The target is the HTH-type transcriptional regulator immR from Eubacteriales.

Target sequence: MTKLPERLRLLRKERHMTQAETAQAMEMVYITYRRYETGEREPDASTLVRMADFYQVTLDYLVGRSEKRS

Starting antibody Fv, numbered sequentially along its heavy (H:) and light (L:) chains: VH: EVQLVESGGGLVKPGGSLRLSCAASGFTVGDYHMHWVRQTPEKRLEWVATIFPGSGYKYFPDSVKGRFTISRDNAKNSLYLQMNSLRAEDTAVYYCARTSREKTPSGWRADVVWGQGTTVTVSS VL: DIVMTQTPLSLSVTPGQPASISCKSSQRLEDGDGETYLNWYLQKPGQSPQLLIYYASSRESGVPDRFSGSGSGTDFTLKISRVEAEDVGVYYCMQSLQLPYTFGGGTKVEIK

Folding the sequences together gives this model.
């Protein structure tokens, strides 16, 4: 069980982004990104790394293994 | 108090280059979405550059992509727009802008701060 | 790019009378959050634009309650219940759903 959907939504809202512009910035199709936020779809490992790099957080934080962002 | 002050506008010939500066006070530029927005003599408004906080993702519309570059200097708390290969249609007042939003008990509140603008004229 | 179409291009209004400005977008301005990413700005003569309305209908702090925004999907309206002399300027709608953010062509409001 991961916290990825909640963590993605939290990080996006903290940065005041829409789902559409977030998908643009991560070079993703909008509907795919939206499904990551709902938990309907899980990213592969390379996509997860790209998300962590974009938000400048650890993979462990993104997936909920840690409460520390760095 | 939050303020944005643009400078560096002027007269330039077609094909020339110009660098605009935006000095920010009351906040840290690296923490916010920062933008350049221009207003043509016909009063049309157009977003021309965006830089995201953190990663520094940059976005440009097709009208300026490849010609304009946005950057920030956190030590000087300043935003820059480098404009190359200028054309007559780039003539405008250029505004620096900060966008944000804030969670309140009643929901989300949007916020936008504009500078006063600096005028760029591209003419022979 | 999302195209924003504003009508009318200008309004000449008797003081104290209502005014209404229409804005239409080329696509819906909602995403999965359920918010509508439509702003209204007023640019008074000689000033930079100022935010009046965000999320289609929410008034910015300090904006008089004679200004109201409404609409959803692709059709939006700004209403001024009683136009005052200080309301003169150019009004713009803008979408902030996706980059690049885009503006309507503007509506000039004058007092006659």
């Amino acid at each position: 069980m991961t916290k990825l959907p909640e963590r993605l939504r939290l990080l996006r809202k903290e940065r005041h982004m829409t789902q559409a512009e977030t998908a643009q910035a991560m070079e993703m199709v909008y509907i795919t990104y939206r499904r990551y936020e709902t938990g309907e779809r899980e990213p592969d490992a390379s996509t997860l790394v790209r998300m962590a790099d974009f938000y400048q957080v650890t993979l462990d934080y993104l997936v909920g293994r840690s409460e520390k962002r760095s | 108090e939050v303020q944005l002050v643009e400078s560096g506008g002027g007269l330039v010939k077609p094909g020339g280059s110009l660098r605009l500066s935006c000095a920010a006070s009351g906040f840290t530029v690296g923490d916010y979405h920062m933008h350049w927005v221009r207003q043509t003599p016909e009063k049309r408004l157009e977003w021309v550059a965006t830089i995201f906080p953190g990663s520094g993702y940059k976005y440009f519309p097709d009208s300026v992509k490849g010609r304009f570059t946005i950057s920030r200097d956190n030590a000087k708390n300043s935003l820059y727009l480098q404009m190359n290969s200028l054309r007559a249609e780039d003539t405008a007042v250029y505004y620096c802008a900060r966008t944000s939003r804030e969670k309140t008990p009643s929901g989300w509140r949007a916020d936008v701060v504009w500078g006063q603008g600096t005028t760029v004229t591209v003419s022979s | 790019d999302i195209v924003m179409t504003q009508t009318p291009l200008s309004l000449s209004v008797t003081p104290g009378q209502p005014a209404s400005i229409s804005c239409k977008s080329s696509q819906r301005l909602e995403d999965g959050d359920g918010e509508t990413y439509l702003n209204w700005y007023l640019q008074k003569p000689g000033q930079s634009p100022q935010l009046l309305i965000y999320y289609a209908s929410s008034r910015e702090s300090g904006v008089p309650d004679r200004f109201s925004g409404s609409g959803s999907g692709t059709d939006f309206t700004l209403k001024i219940s009683r136009v005052e002399a200080e309301d003169v300027g150019v009004y713009y709608c803008m979408q902030s759903l996706q980059l690049p953010y885009t503006f309507g062509g503007g509506t000039k409001v004058e007092i006659k």

All structures and outcomes here come from computational prediction, with no binding measured.

## Step 1: H:R101I/L:G32S

H:R101 rests against target H16 and hydrogen-bonds to it through its own backbone, while the L:G32 backbone bonds to target Q19 (target residues carry no prefix). What verdict describes the predicted effect of H:R101I/L:G32S on binding?

Decline. Isoleucine still touches H16 and serine bonds to Q19, but both backbone bonds disappear, which may explain the loss.

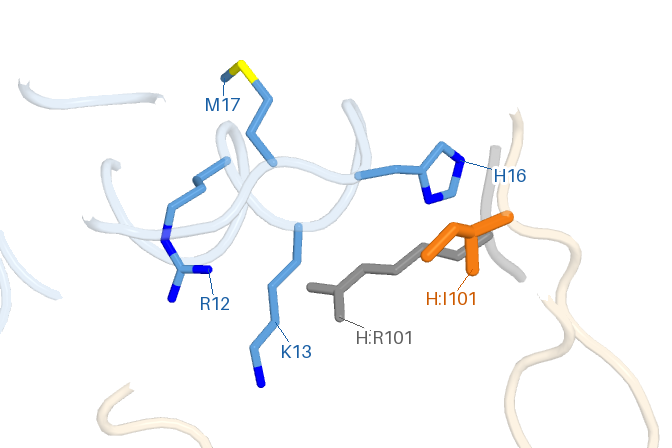
H:R101I is shown with the old side chain gray, the new one orange, and target R12, K13, H16 and M17 blue. Each close-up shows one of several predicted models, with close polar atoms joined by dashes; the text counts only contacts that most of the models share.

## Step 2: H:R101N/L:D31T/L:Q98T

H:R101 contacts H16, L:D31 bonds to the Q19 backbone, and L:Q98 grazes A20, E21 and Q24. Does H:R101N/L:D31T/L:Q98T deserve priority when choosing binders to make?

No, predicted binding falls sharply. No reliable pose emerges, so contacts cannot show which change is responsible.

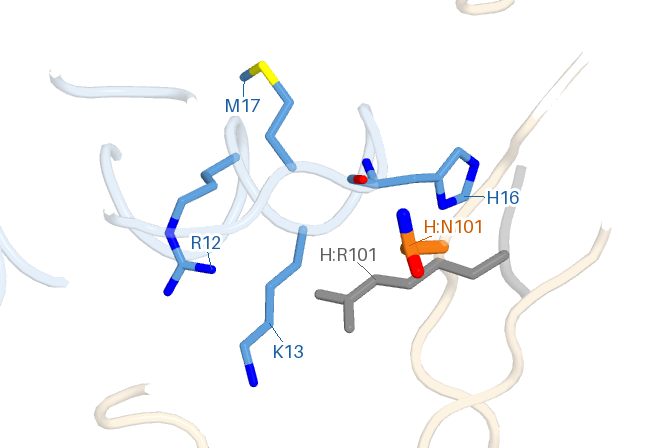
H:R101N is overlaid on the earlier pose, near target R12, K13, H16 and M17.

## Step 3: L:D33G/L:L99P/L:Y101M

L:D33 forms a salt bridge with R12 and lies near the like-charged E37. L:L99 touches E21 and bonds through its backbone to Q24, and L:Y101 hydrogen-bonds to E21. Is predicted binding impaired by L:D33G/L:L99P/L:Y101M?

Yes, severely. The pose is uncertain, but removing a charge, a backbone NH and a hydroxyl plausibly strips away polar anchors.

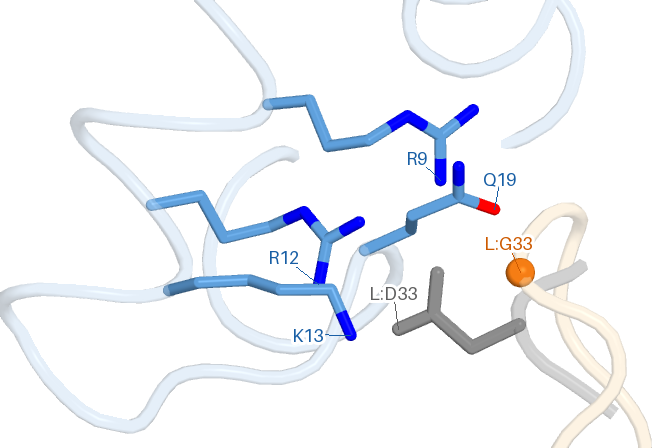
L:D33G is shown with target R9, R12, K13 and Q19.

## Step 4: H:R101H/L:G32T

The running best is still the starting design, with backbone bonds from H:R101 to H16 and L:G32 to Q19. What is the expected binding consequence of H:R101H/L:G32T?

Decline. Histidine keeps the H16 contacts, while threonine swaps the backbone bond to Q19 for a side-chain bond and reaches R34. L:L97 and L:L99 lose their packing against A20 and E21, suggesting that the light chain shifts.

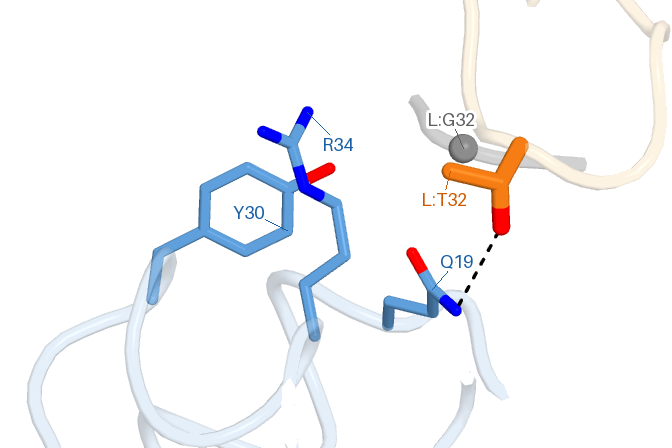
L:G32T is shown with target Q19, Y30 and R34.

## Step 5: H:G54K/H:S55N/L:Q98I

H:G54 skims Q56, H:S55 lies against F54, and L:Q98 only brushes A20, E21 and Q24. Should H:G54K/H:S55N/L:Q98I be prioritized?

Yes, predicted binding rises, and this becomes the running best. H:K54 remains marginal, H:N55 bonds to the F54 backbone, and L:I98 settles against A20 and Q24. The new bond and the nonpolar fit against the helix are both plausible contributors.

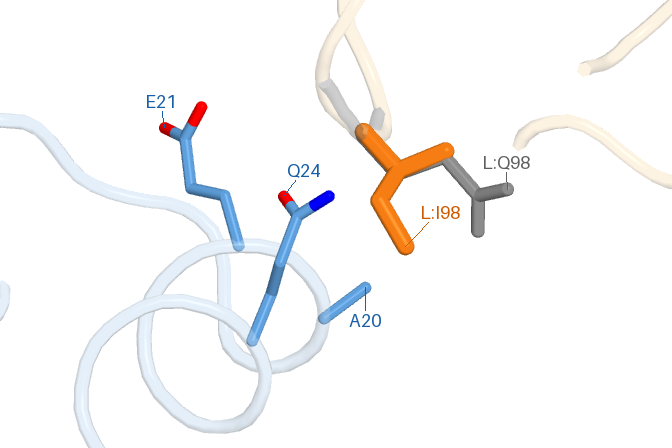
L:Q98I is shown with target A20, E21 and Q24.

## Step 6: L:Y101A

L:Y101 hydrogen-bonds to E21. Does L:Y101A impair modelled binding?

Yes, it does. Alanine makes no lasting target contact, L:I98 loses A20, and L:D31 and L:G32 lose the contacts they make with Y30 in the running best. Added packing by L:L97 and L:L99 does not compensate, so the tyrosine's bond probably helps seat the light chain.

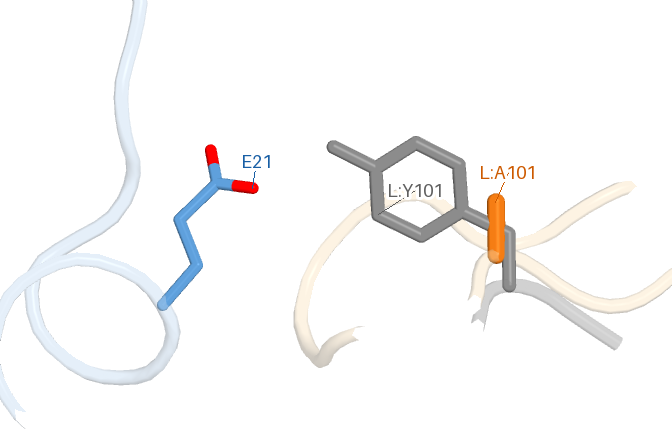
L:Y101A is shown with target E21.

## Step 7: H:K54H

H:K54 makes only glancing contact with Q56. What effect is H:K54H predicted to have on binding?

None. The result is about level, and lysine stays. Histidine merely brushes R15 and Q56, so neither side chain seems to contribute much directly.

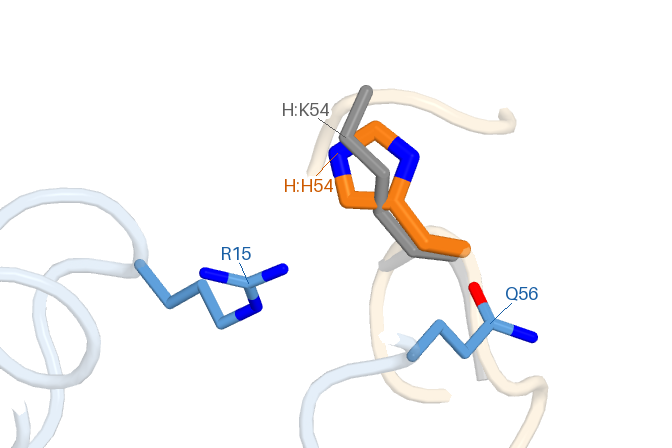
H:K54H is shown with target R15 and Q56.

## Step 8: L:I98H

L:I98 sits against A20 and Q24. Is L:I98H worth prioritizing?

No, computed binding falls. Histidine touches the same residues and L:L99 regains E21, but L:D31 and L:G32 lose Y30. A polar ring may suit the methyl group of A20 less well than an aliphatic side chain does.

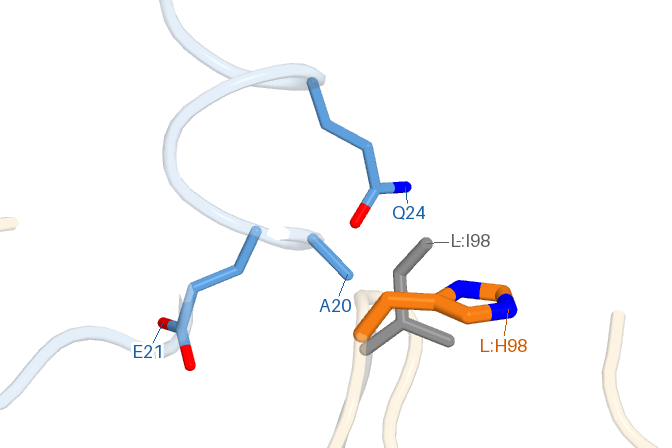
L:I98H is shown with target A20, E21 and Q24.

## Step 9: H:A110P

H:A110, in CDR-H3, has no persistent contact with the target. Is predicted binding impaired by H:A110P?

Not at all; it is enhanced, and proline joins the running best. It makes no lasting contact either, so contacts do not explain the gain. Its restricted backbone may steady the loop.

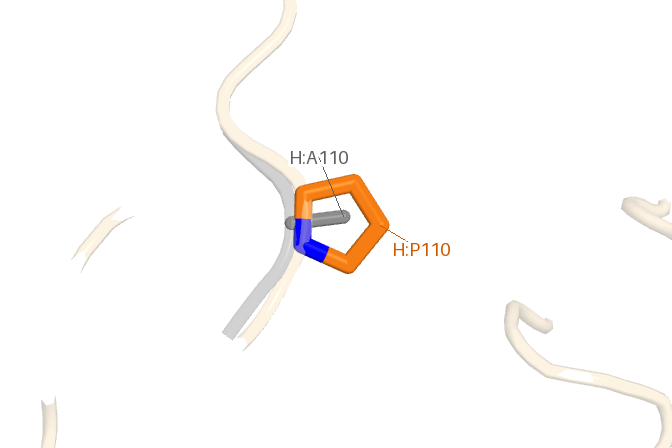
H:A110P is shown with no target residue close enough to draw.

## Step 10: L:G32Y/L:Y37S

The L:G32 backbone bonds to Q19 and Y30, and L:Y37 leans on T18. Which word sums up the predicted binding effect of L:G32Y/L:Y37S?

Decline, and a large one. L:Y32 reaches R34 but loses both backbone bonds, L:S37 scarcely reaches T18, and L:D31 loses Y30. Added bulk at one site, lost bulk at the other, or both could be responsible.

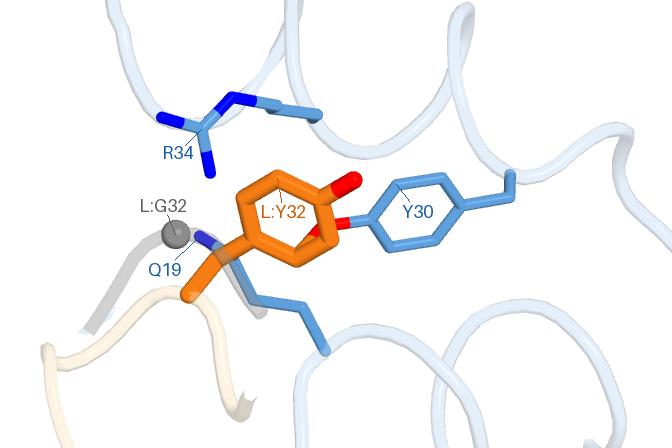
L:G32Y is shown with target Q19, Y30 and R34.

## Step 11: H:R101I/L:G32D

H:R101 now simply rests against H16, while L:G32 bonds to Q19 and Y30. Should H:R101I/L:G32D be among the first binders made?

No, expected binding drops steeply. Isoleucine keeps H16, and aspartate keeps the Q19 bond and adds a salt bridge to R34, yet the loop's Y30 contacts vanish. Glycine may permit a loop shape worth more than the salt bridge, though neither change is tested alone.

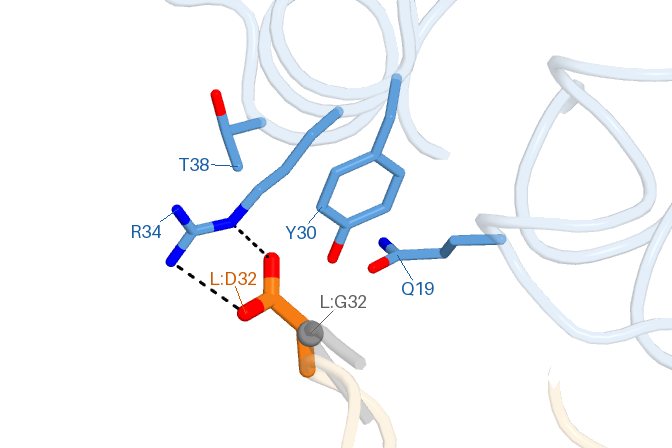
L:G32D is shown with target Q19, Y30, R34 and T38.

## Step 12: H:H33G/L:D31R

H:H33 bonds to the R15 backbone and touches M17. L:D31 bonds to the Q19 backbone and touches Q19 and Y30. Does H:H33G/L:D31R impair predicted binding?

Yes, greatly. The antibody cannot be placed with confidence. Glycine lacks a side chain and arginine is long and oppositely charged to aspartate, so both holds on the target backbone are probably lost.

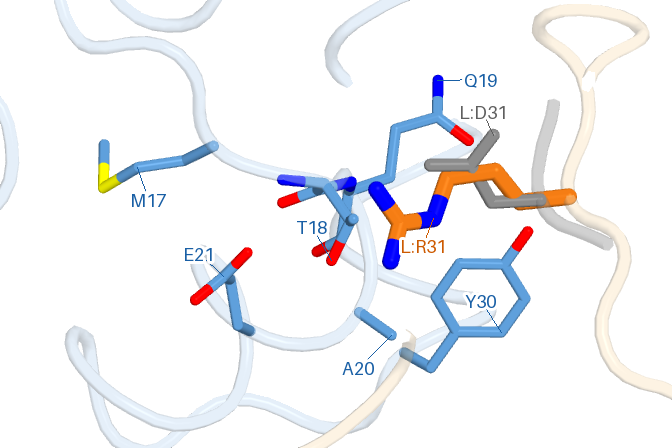
L:D31R is overlaid on the earlier pose, near target M17, T18, Q19, A20, E21 and Y30.

## Step 13: H:Y57L/H:R101K

H:Y57 contacts A25, and H:R101 contacts H16. What verdict captures the modelled binding effect of H:Y57L/H:R101K?

Improvement. Both changes enter the running best. Leucine touches F54 as well as A25, and lysine keeps the H16 contact and the positive charge. Fuller coverage of the hydrophobic patch is a plausible reason, but the two effects cannot be separated.

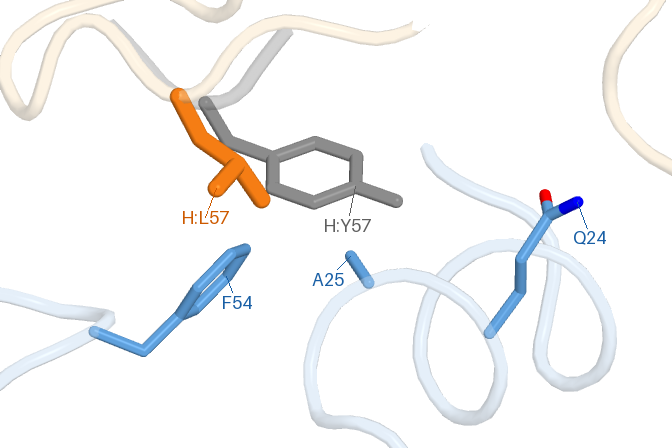
H:Y57L is shown with target Q24, A25 and F54.

## Step 14: H:F52Y

H:F52 nestles against M17, A25 and F54. Is there reason to prioritize H:F52Y?

Not particularly; predicted binding is about the same, and phenylalanine stays. Tyrosine meets the same residues, suggesting that the shared ring does the work.

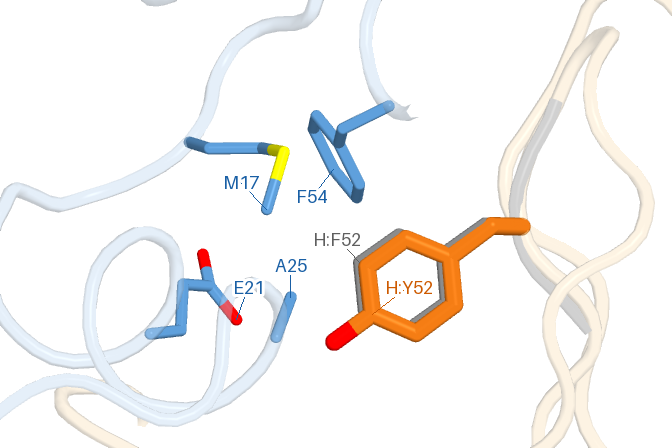
H:F52Y is shown with target M17, E21, A25 and F54.

## Step 15: H:S100M

H:S100 just grazes H16. Is computed binding impaired by H:S100M?

Yes, severely. Methionine makes fuller contact with H16, which does not explain the loss. The larger side chain may crowd CDR-H3 or disturb its shape.

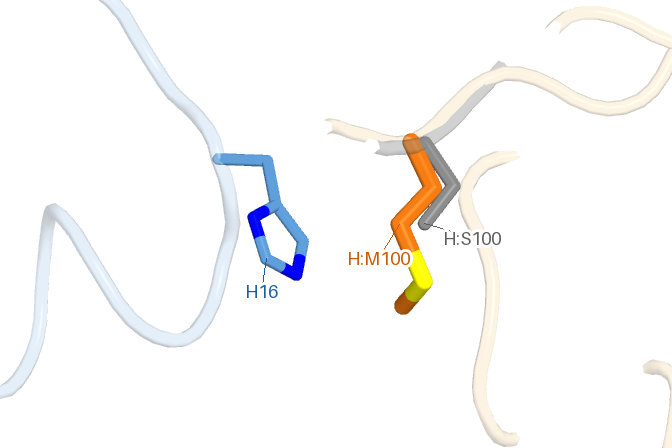
H:S100M is shown with target H16.

## Step 16: L:Y101N

L:Y101 still hydrogen-bonds to E21. What is the predicted binding consequence of L:Y101N?

Decline. Asparagine, like alanine, makes no lasting target contact. Although polar, it is probably too short to reach E21, and tyrosine stays.

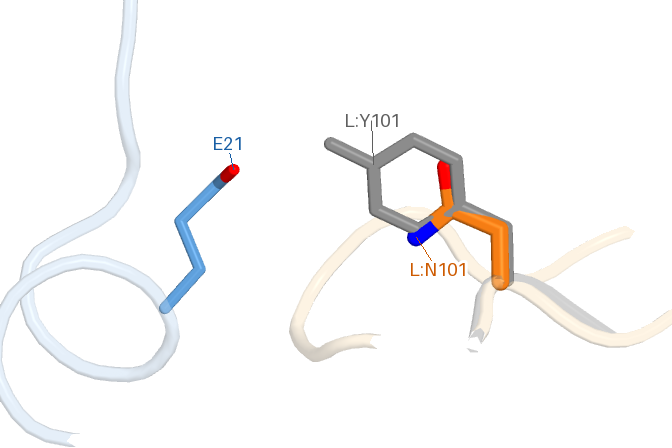
L:Y101N is shown with target E21.

## What this target wants

The overall best design comes from step 13 and carries H:G54K/H:S55N/H:Y57L/H:R101K/H:A110P/L:Q98I. It is predicted to bind far better than the start, with a confidently modelled interface.

Final sequence: VH: EVQLVESGGGLVKPGGSLRLSCAASGFTVGDYHMHWVRQTPEKRLEWVATIFPKNGLKYFPDSVKGRFTISRDNAKNSLYLQMNSLRAEDTAVYYCARTSKEKTPSGWRPDVVWGQGTTVTVSS VL: DIVMTQTPLSLSVTPGQPASISCKSSQRLEDGDGETYLNWYLQKPGQSPQLLIYYASSRESGVPDRFSGSGSGTDFTLKISRVEAEDVGVYYCMQSLILPYTFGGGTKVEIK

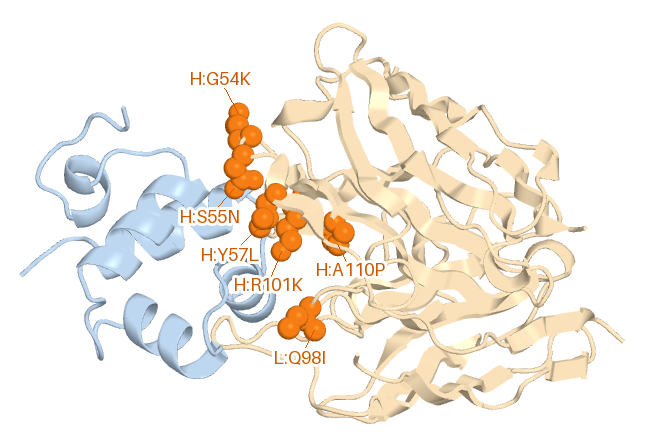
The final complex shows the target pale blue, the binder pale orange, and side chains that differ from the start as orange spheres.

On the heavy chain, the predictions favor covering the target's M17, A25 and F54 patch with an aromatic ring at H:52, supported by leucine at H:57. H:H33 and H:N55 bond to the target backbone, while H:K101 and H:W108 meet H16. Within CDR-H3, the small serine at H:100 and proline at H:110 are preferred.

On the light chain, they favor tyrosine at L:101 to reach E21 and isoleucine at L:98 against A20 and Q24, alongside backbone bonds from L:L97 to T18 and L:L99 to Q24. CDR-L1 fares best unchanged, with L:D31 and L:G32 at Q19 and Y30, L:Y37 on T18, and acidic L:D33 paired with R9, R12 and K13, although that evidence comes only from combined changes.

The predictions argue against replacing L:G32, shortening L:Y101, or placing histidine at L:98 or methionine at H:100, even where the change adds a contact.